Engineer: The target is a PfkB family carbohydrate kinase from Treponema.

Target sequence: MKFICFGEILFDIFKDSARIGGAPLNVAAHFQKLGATGTIVSAVGDDELGRSALDTVKKFGIGSEHIHISEFPTGKAEVFLVDGIADYAFNEPCAWDDIKISDELKGPFDVLCYGTLAQRSEQNRKALCRIWDSIDVPVRFFDVNIRKNFYSKEIIDQGLLHATVLKMNDDEIPVIANAADIGKKNFDETIAELFHRYPLDIILVTLGKKGSVCCTKDGKIFRQNCKDITVVDTVGAGDSLSAGFLYMMLKGAPLQQALAFGSTLADYVCAHQGAIPEYDKELLNKFHYVQDKEGTF

Starting minibinder: RRRRRFRRGGDTYEEILEIVRELREELEELAEKYENGTFTAADREEFDEIVEELFEIVEELTERGEDEELANELFSQAYLAQIIMR

Modelled complex:
């Protein structure tokens, strides 16, 4: 499986630490850990954080040939508390607003992953359009992943028009429905209208502690519950779900198994610090639970 | 010591559950050896057999339409074990 991920590489800045992030990077890193190969299309600054990001990308084995070195500083998301709730401030402009695509970027790829945040830059929207229009990639995965107000009706509509797989959470459904001019409808009607209006084959909906749902264009619905876990850090859990689901789907697994696999990675990531924890035997122990209830444990 | 192996089409659901319990115990032991650096070529061979058995059980449970949740869990476990212990 060969992937291309488009968008932000950034550092989450905490009071005492900095951690590399960005949904495109997290998805790419999980793909590499699963045994896929591919590249990230992004930009970093000519600075210490940018060099650290490049080292990290190379360490994961992600292709770095399409990471532009920008005159803008490497992207940062400063994390702070407002009334006890985590919030973010992004530097603007920053390096991932300045993505450039060379003529060396060529397909075929099996999957493209993109979101909304990087599309706040008009330059990046044009770059992404070049990928949509000229790169041979049959699976186009749009994770809306709304951050603050860094989206518009046009960005969402254009993202949907080029997607074969949509991922959203339950809080994002009204925003997507509004952007698509669907109006106020129930869940099933909204999903059906999205399939009708856009070239989607699959819609993934994450429901937090209630698990996740995979909907297909032919009306099938696959459901996956979350395990009862002690949450340590939710950052990157959705990205690991995305990578796990897409990887297994593209390997030809049944969609229920692909969803269960992605959900397992997400539960594991939630139980560990950071978006890209090492895969170790503890990941295998997350499956050890399920047995016949008849007292086998 | 010598565990019972899965027989496709020949084992009852309850026999499958017992085999799964044993396979999971062995997989846990092999994962421990892998992490602590004592994993041998013989352990690799045993590991490959366990993974093959797990995938066969997944196919059987799926064909019978029995315990879809277990089949999905075993699929994920076998695949992730191959990734982690490659």
């Amino acid at each position: 499986m060969k992937f291309i991920c488009f968008g932000e590489i950034l550092f989450d800045i905490f009071k005492d630490s900095a951690r590399i992030g960005g949904a495109p990077l997290n998805v790419a890193a999980h793909f590499q850990k699963l045994g896929a190969t591919g590249t990230i299309v992004s930009a970093v600054g000519d600075d210490e954080l940018g060099r650290s990001a490049l080292d990290t990308v190379k360490k994961f084995g992600i292709g770095s040939e399409h990471i532009h070195i920008s005159e803008f500083p490497t992207g940062k998301a400063e994390v702070f508390l407002v009334d006890g709730i985590a919030d973010y401030a992004f530097n603007e402009p920053c390096a991932w607003d300045d993505i450039k695509i060379s003529d060396e970027l060529k397909g075929p790829f099996d999957v493209l992953c993109y979101g909304t945040l990087a599309q706040r830059s008009e330059q990046n929207r044009k770059a992404l359009c070049r990928i949509w229009d000229s790169i041979d990639v049959p699976v186009r995965f749009f994770d809306v992943n709304i951050r603050k107000n860094f989206y518009s009706k046009e960005i969402i509509d254009q993202g949907l028009l080029h997607a074969t797989v949509l991922k959203m959470n339950d809080d994002e459904i009204p925003v997507i429905a509004n952007a698509a001019d669907i109006g106020k409808k129930n869940f099933d009607e909204t999903i059906a209208e999205l399939f009708h209006r856009y070239p989607l084959d699959i819609i993934l909906v994450t429901l937090g502690k209630k698990g996740s749902v995979c909907c297909t264009k032919d009306g099938k619905i696959f459901r996956q519950n979350c395990k009862d876990i002690t949450v340590v850090d939710t950052v990157g859990a959705g990205d690991s779900l995305s990578a796990g689901f897409l990887y297994m789907m593209l390997k030809g697994a049944p969609l229920q198994q692909a969803l269960a696999f992605g959900s397992t990675l997400a539960d594991y990531v939630c139980a560990h610090q950071g978006a890209i924890p090492e895969y170790d035997k503890e990941l295998l122990n997350k499956f050890h639970y399920v047995q016949d209830k008849e007292g086998t444990f | 010591r010598r565990r019972r192996r899965f027989r496709r089409g020949g084992d009852t659901y309850e026999e499958i559950l017992e085999i799964v319990r044993e396979l999971r115990e062995e997989l846990e032991e092999l994962a421990e050896k892998y992490e602590n650096g004592t994993f041998t070529a013989a352990d690799r061979e045993e590991f490959d057999e366990i993974v093959e058995e797990l995938f066969e059980i997944v196919e059987e449970l799926t064909e019978r339409g029995e315990d879809e949740e277990l089949a999905n869990e075993l699929f994920s476990q076998a695949y992730l074990a191959q990734i982690i212990m490659r």

Analyst: Every structure and outcome here is computed, and none is measured.

Engineer: Is I84F in the binder likely to strengthen binding?

Analyst: No, it probably weakens it. I84, in the binder's third helix, rests against the target's Y279, D280, L283 and L284. The phenylalanine reaches K281 but leaves both leucines, and binder E35 loses its hydrogen bond to K281's backbone. A flat ring seems to fit here less well than a branched aliphatic chain.

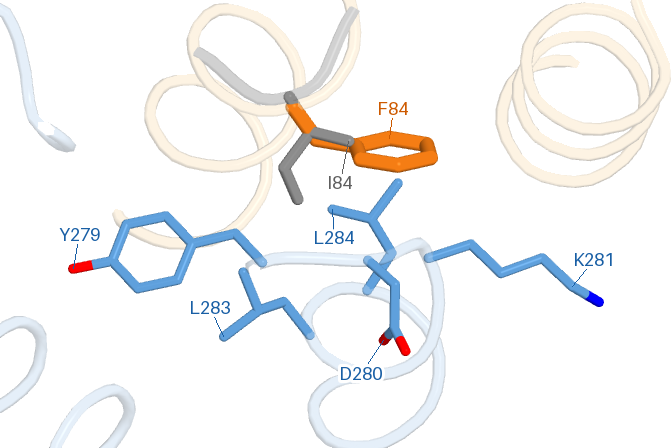
I84F beside target Y279, D280, K281, L283 and L284, with the old side chain gray, the new one orange and target residues blue. The close-ups each come from a single predicted structure, whose polar contacts are dashed; a bond that most other predictions lack is treated as absent in the text.

Engineer: Is the V58Y mutant predicted to bind worse than the current lead, our starting design?

Analyst: Yes, far worse. V58, in the binder's second helix, only grazes target Q257, and the mutant has no reliable docked position. Tyrosine's bulk might disturb the binder's own helices, but the contacts don't establish that.

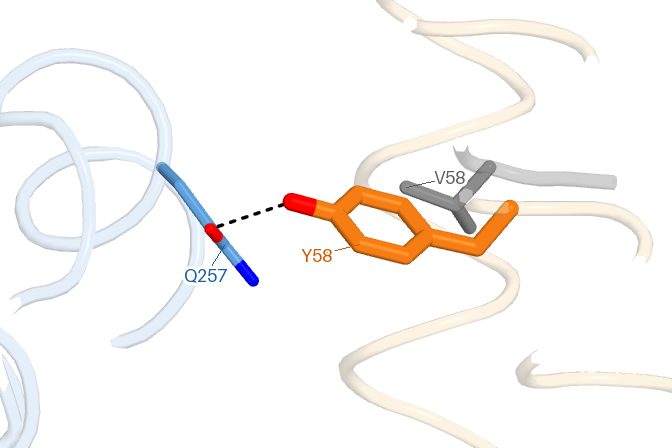
V58Y with target Q257.

Engineer: Do R24I and V58L together make the binder stickier?

Analyst: No, it is predicted to be much less sticky. R24, in the binder's first helix, brushes target F287, H288 and Q291. With that charge removed and position 58 enlarged, the complex becomes uncertain. Neither substitution can be blamed alone.

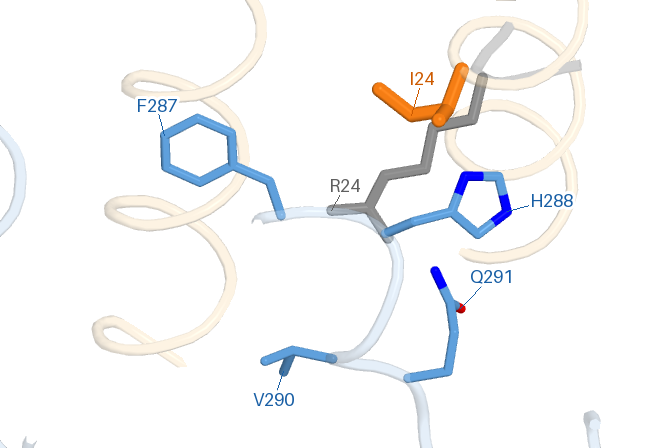
R24I overlaid on the earlier design's pose, with target F287, H288, V290 and Q291.

Engineer: How would you classify A31S?

Analyst: Affinity-reducing, by prediction. Alanine and serine both sit lightly against target K281 and L284 from the first helix, and binder E73 even gains a salt bridge to target K227. The contacts don't explain the loss, though serine generally favors helices less than alanine.

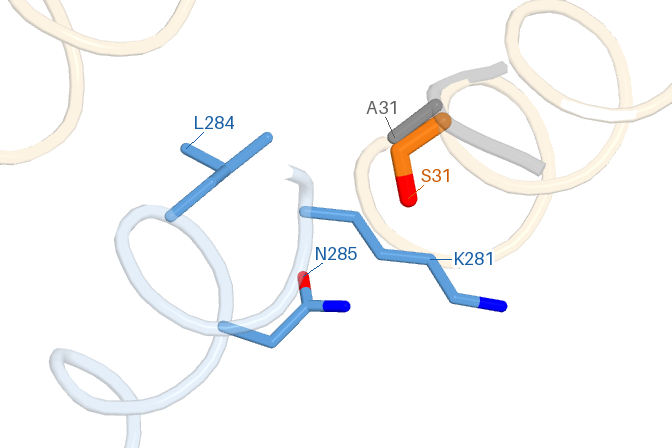
A31S with target K281, L284 and N285.

Engineer: Is I84H likely to improve binding?

Analyst: No, it probably weakens it greatly, and the binder can't be placed with confidence. Histidine puts a polar ring where isoleucine meets target L283 and L284. Alongside I84F, this suggests the site prefers an aliphatic side chain.

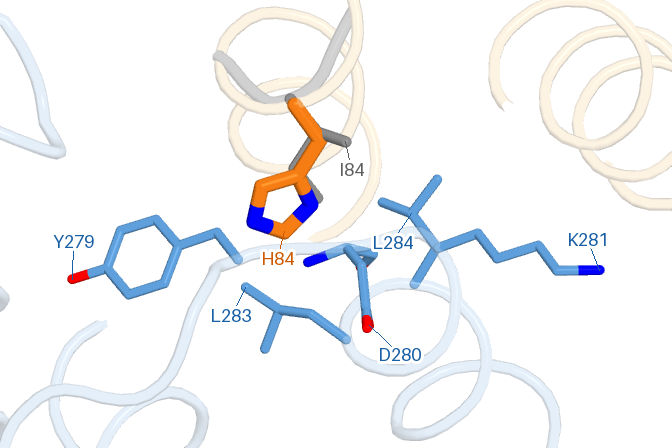
I84H overlaid on the earlier design's pose, with target Y279, D280, K281, L283 and L284.

Engineer: Does E73V leave us with a worse binder?

Analyst: Yes, it is predicted to bind worse. Valine keeps the glutamate's contact with target F287 from the third helix, and binder V20 and L70 reach target F297. But binder F75 leaves target A253, and binder I84 leaves target L283. Those losses may outweigh the gains.

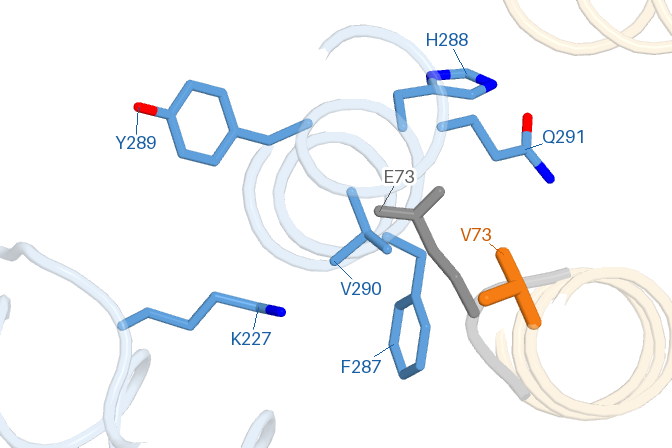
E73V with target K227, F287, H288, Y289, V290 and Q291.

Engineer: Does A31M make it stickier?

Analyst: No, far less sticky in the prediction, with no dependable binding arrangement. Methionine may be too long for the space beside target K281 and L284. Since serine also loses, this position seems to want something both small and nonpolar.

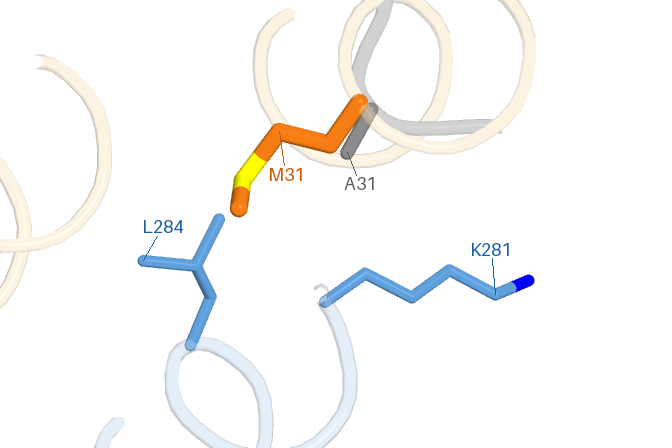
A31M overlaid on the earlier design's pose, with target K281 and L284.

Engineer: Is R24K affinity-enhancing, affinity-reducing or neutral?

Analyst: Strongly affinity-reducing, as modelled. Lysine keeps the charge and lies against target F287, which arginine only skims. Binder L70 also gains target Y289, and binder E73 pairs with target K227. These added contacts leave the drop unexplained.

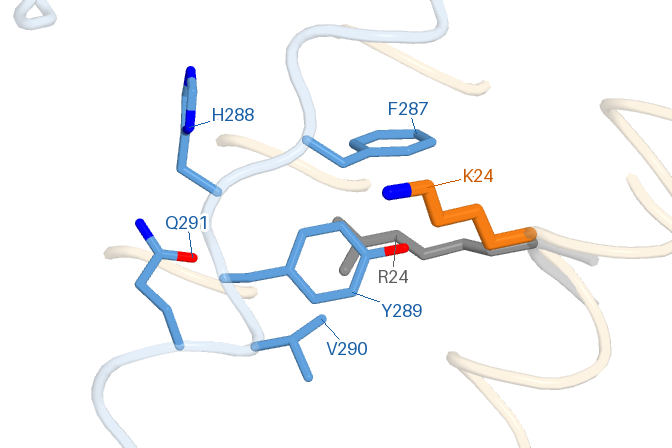
R24K with target F287, H288, Y289, V290 and Q291.

Engineer: Is R24F likely to strengthen binding?

Analyst: Yes, likely, and it becomes the current lead. The binder shifts, and the ring itself only grazes target K286. Binder N72 now meets target Q257, and binder E73 engages target K227 and Y289, while binder F75 lets go of target A253. The benefit may come from this repositioning, though the K227 salt bridge also appears in losing mutants.

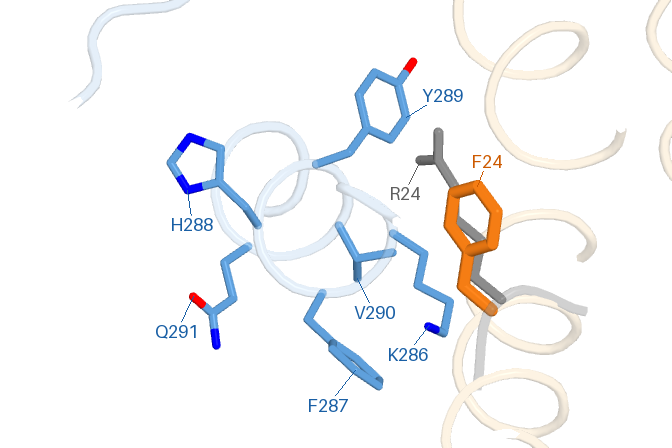
R24F with target K286, F287, H288, Y289, V290 and Q291.

Engineer: With F24 in place, does F75M bind worse than the current lead?

Analyst: Yes, far worse by prediction. F75, in the third helix, spans target M248 and Q257, whereas methionine keeps only Q257. The binder's N72 and E73 lose packing too, and its Y79 loses a hydrogen bond to target Y247. The rigid ring probably helps seat the whole helix.

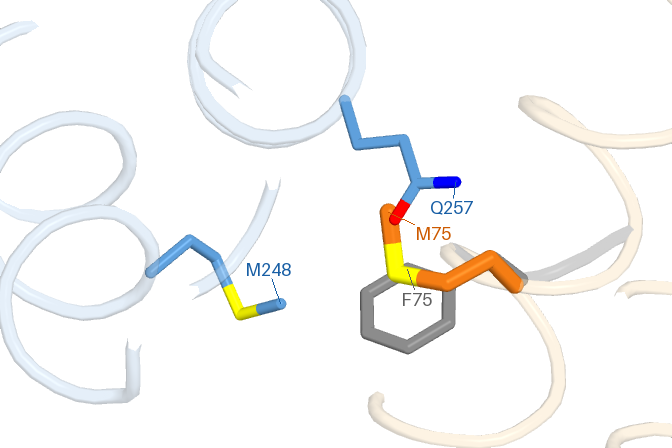
F75M with target M248 and Q257.

Engineer: Does Q77L make the binder stickier?

Analyst: Yes, it is predicted to be stickier, and it joins F24 in the current lead. The third-helix glutamine touches target L284 and N285 and hydrogen-bonds to N285's backbone. Leucine trades those for contact with target F287. Covering that aromatic ring with a nonpolar side chain seems worth more than the hydrogen bond.

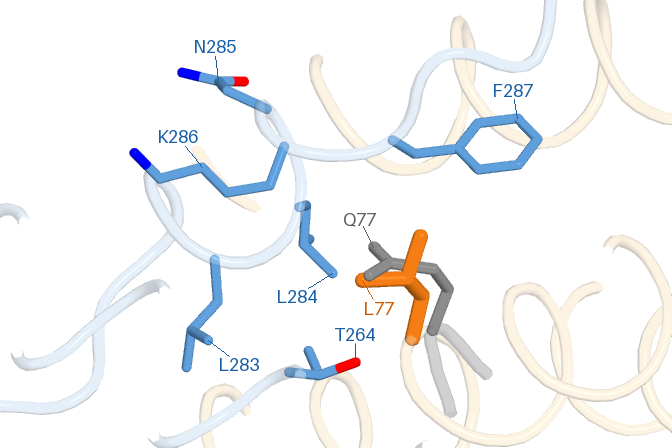
Q77L with target T264, L283, L284, N285, K286 and F287.

Engineer: How would you classify E73D combined with L80F?

Analyst: Affinity-enhancing in the prediction, so both enter the current lead. The shorter acid moves its salt bridge from target K227 to K286, contacts F287 and hydrogen-bonds to Y289. F80 keeps the leucine's partners, target F261, L265 and L283, and adds T264 and F287, plausibly filling this largely nonpolar patch better. Binder V20 and R21 gain target V290 and Q291 respectively, although binder Y79 and A81 lose contacts. The credit can't be divided between the substitutions.

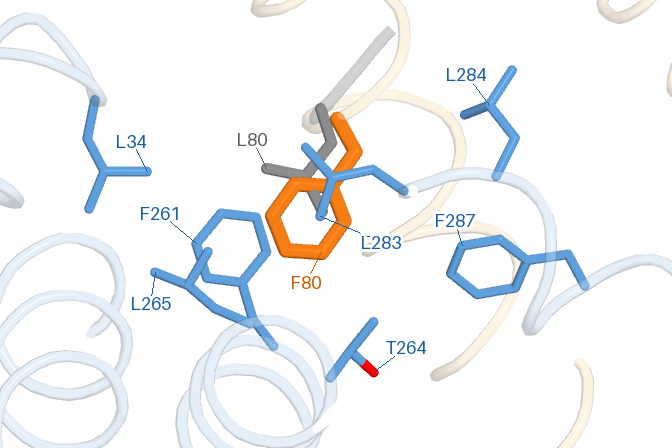
L80F with target L34, F261, T264, L265, L283, L284 and F287.

Engineer: Is E32M likely to strengthen binding?

Analyst: No, it is probably neutral, so the lead keeps E32. This first-helix glutamate forms a salt bridge with target K281, which methionine merely brushes. The charge pair seems dispensable, perhaps because water competes for both partners.

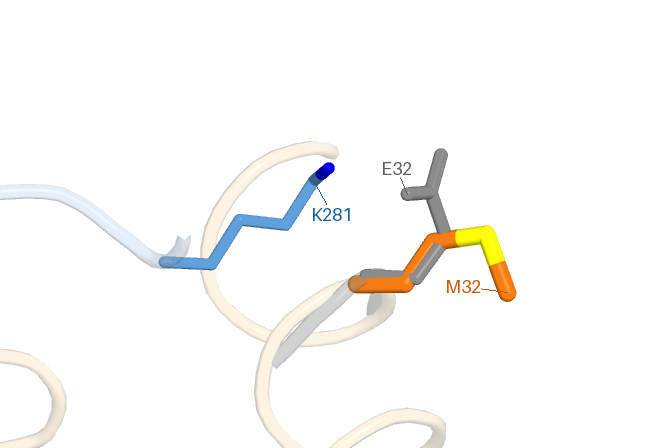
E32M with target K281.

Engineer: Is the binder worse after L70I and N72S?

Analyst: Yes, it is expected to bind worse. In the third helix, L70 lies against target K293, while isoleucine finds no lasting partner. S72 sits closer to target Q257 than the asparagine does. Binder L17 and V20 swap target K293 and V290 for F297, and binder R21 loses its hydrogen bond to V290's backbone. The grip on the target's tail may suffer, but neither substitution is isolated.

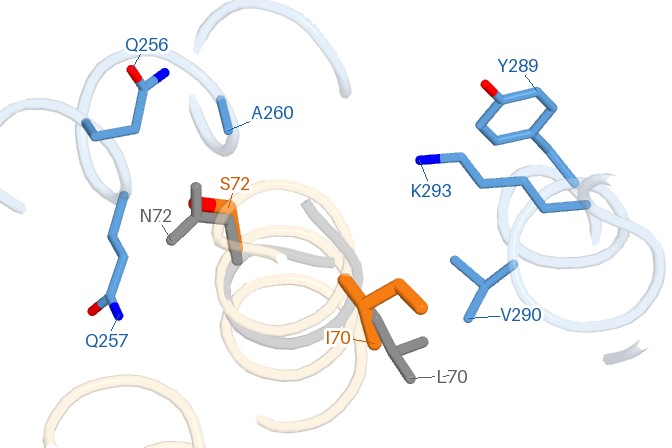
N72S and L70I with target Q256, Q257, A260, Y289, V290 and K293.

Engineer: Does E14K make it stickier?

Analyst: No, about equally sticky by prediction, and the lead is unchanged. Neither side chain at this first-helix position holds a persistent contact with the target, which probably explains why reversing the charge matters little.

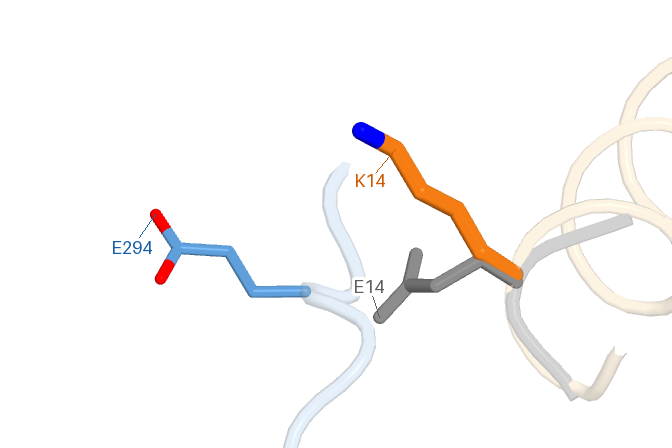
E14K with target E294.

Engineer: Where does S76V fall: enhancing, reducing or neutral?

Analyst: Neutral, as computed, so serine stays. It sits in the third helix against target F261 and F287. Valine adds target A260 and T264, and neighboring binder residues gain contacts too. However, binder L17 leaves target K293, and binder R21 loses hydrogen bonds to target V290 and Q291. Gains and losses may cancel.

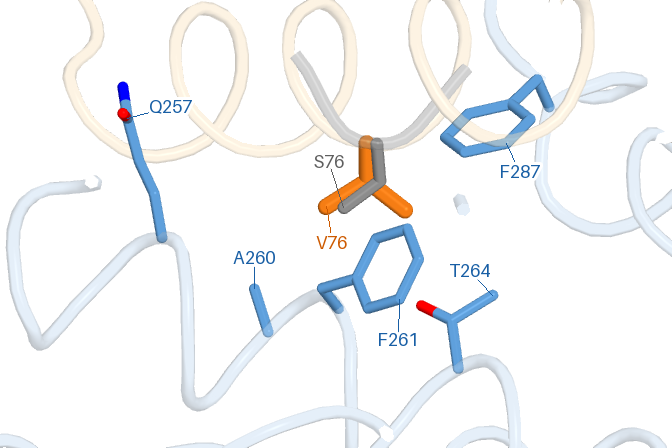
S76V with target Q257, A260, F261, T264 and F287.

Engineer: Which design is best overall?

Analyst: The one carrying R24F, E73D, Q77L and L80F. It is predicted to bind far better than the start, with a confidently modelled interface.

Final sequence: RRRRRFRRGGDTYEEILEIVRELFEELEELAEKYENGTFTAADREEFDEIVEELFEIVEELTERGEDEELANDLFSLAYFAQIIMR

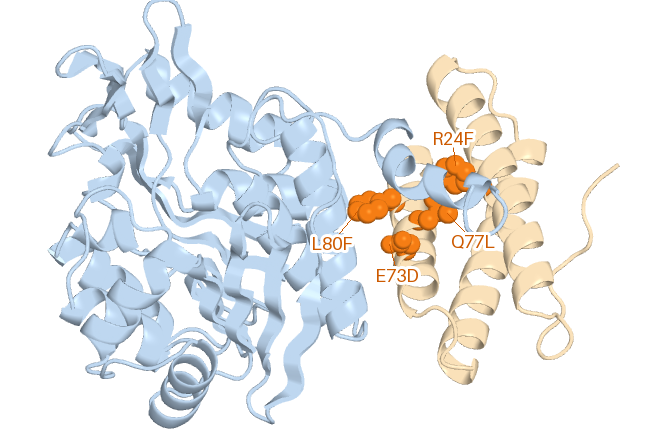
The whole final complex, with the target pale blue, the binder pale orange and side chains that differ from the start as orange spheres.

Engineer: What does this target want from a binder?

Analyst: The predictions favor a third helix presenting a largely nonpolar face. That means an aromatic F75 against target M248, Y79 beside target M248 and F261, leucine at 77 on target F287, and isoleucine at 84 by target Y279 and L284. They also favor F80 among target F261, L265 and L283, together with D73 near target K286 and Y289, though only as a pair.

On the first helix they favor a small, nonpolar A31 and an aromatic F24, which in the final model lies against target L284, F287, H288, V290 and Q291. Binder positions 14, 32 and 76 tolerate the substitutions tried.

The predictions argue against rings at binder position 84, serine or methionine at 31, lysine at 24, tyrosine at 58, valine at 73 and methionine at 75, as well as the pairs R24I with V58L and L70I with N72S. Extra contacts alone don't ensure better predicted binding, especially when existing ones are given up.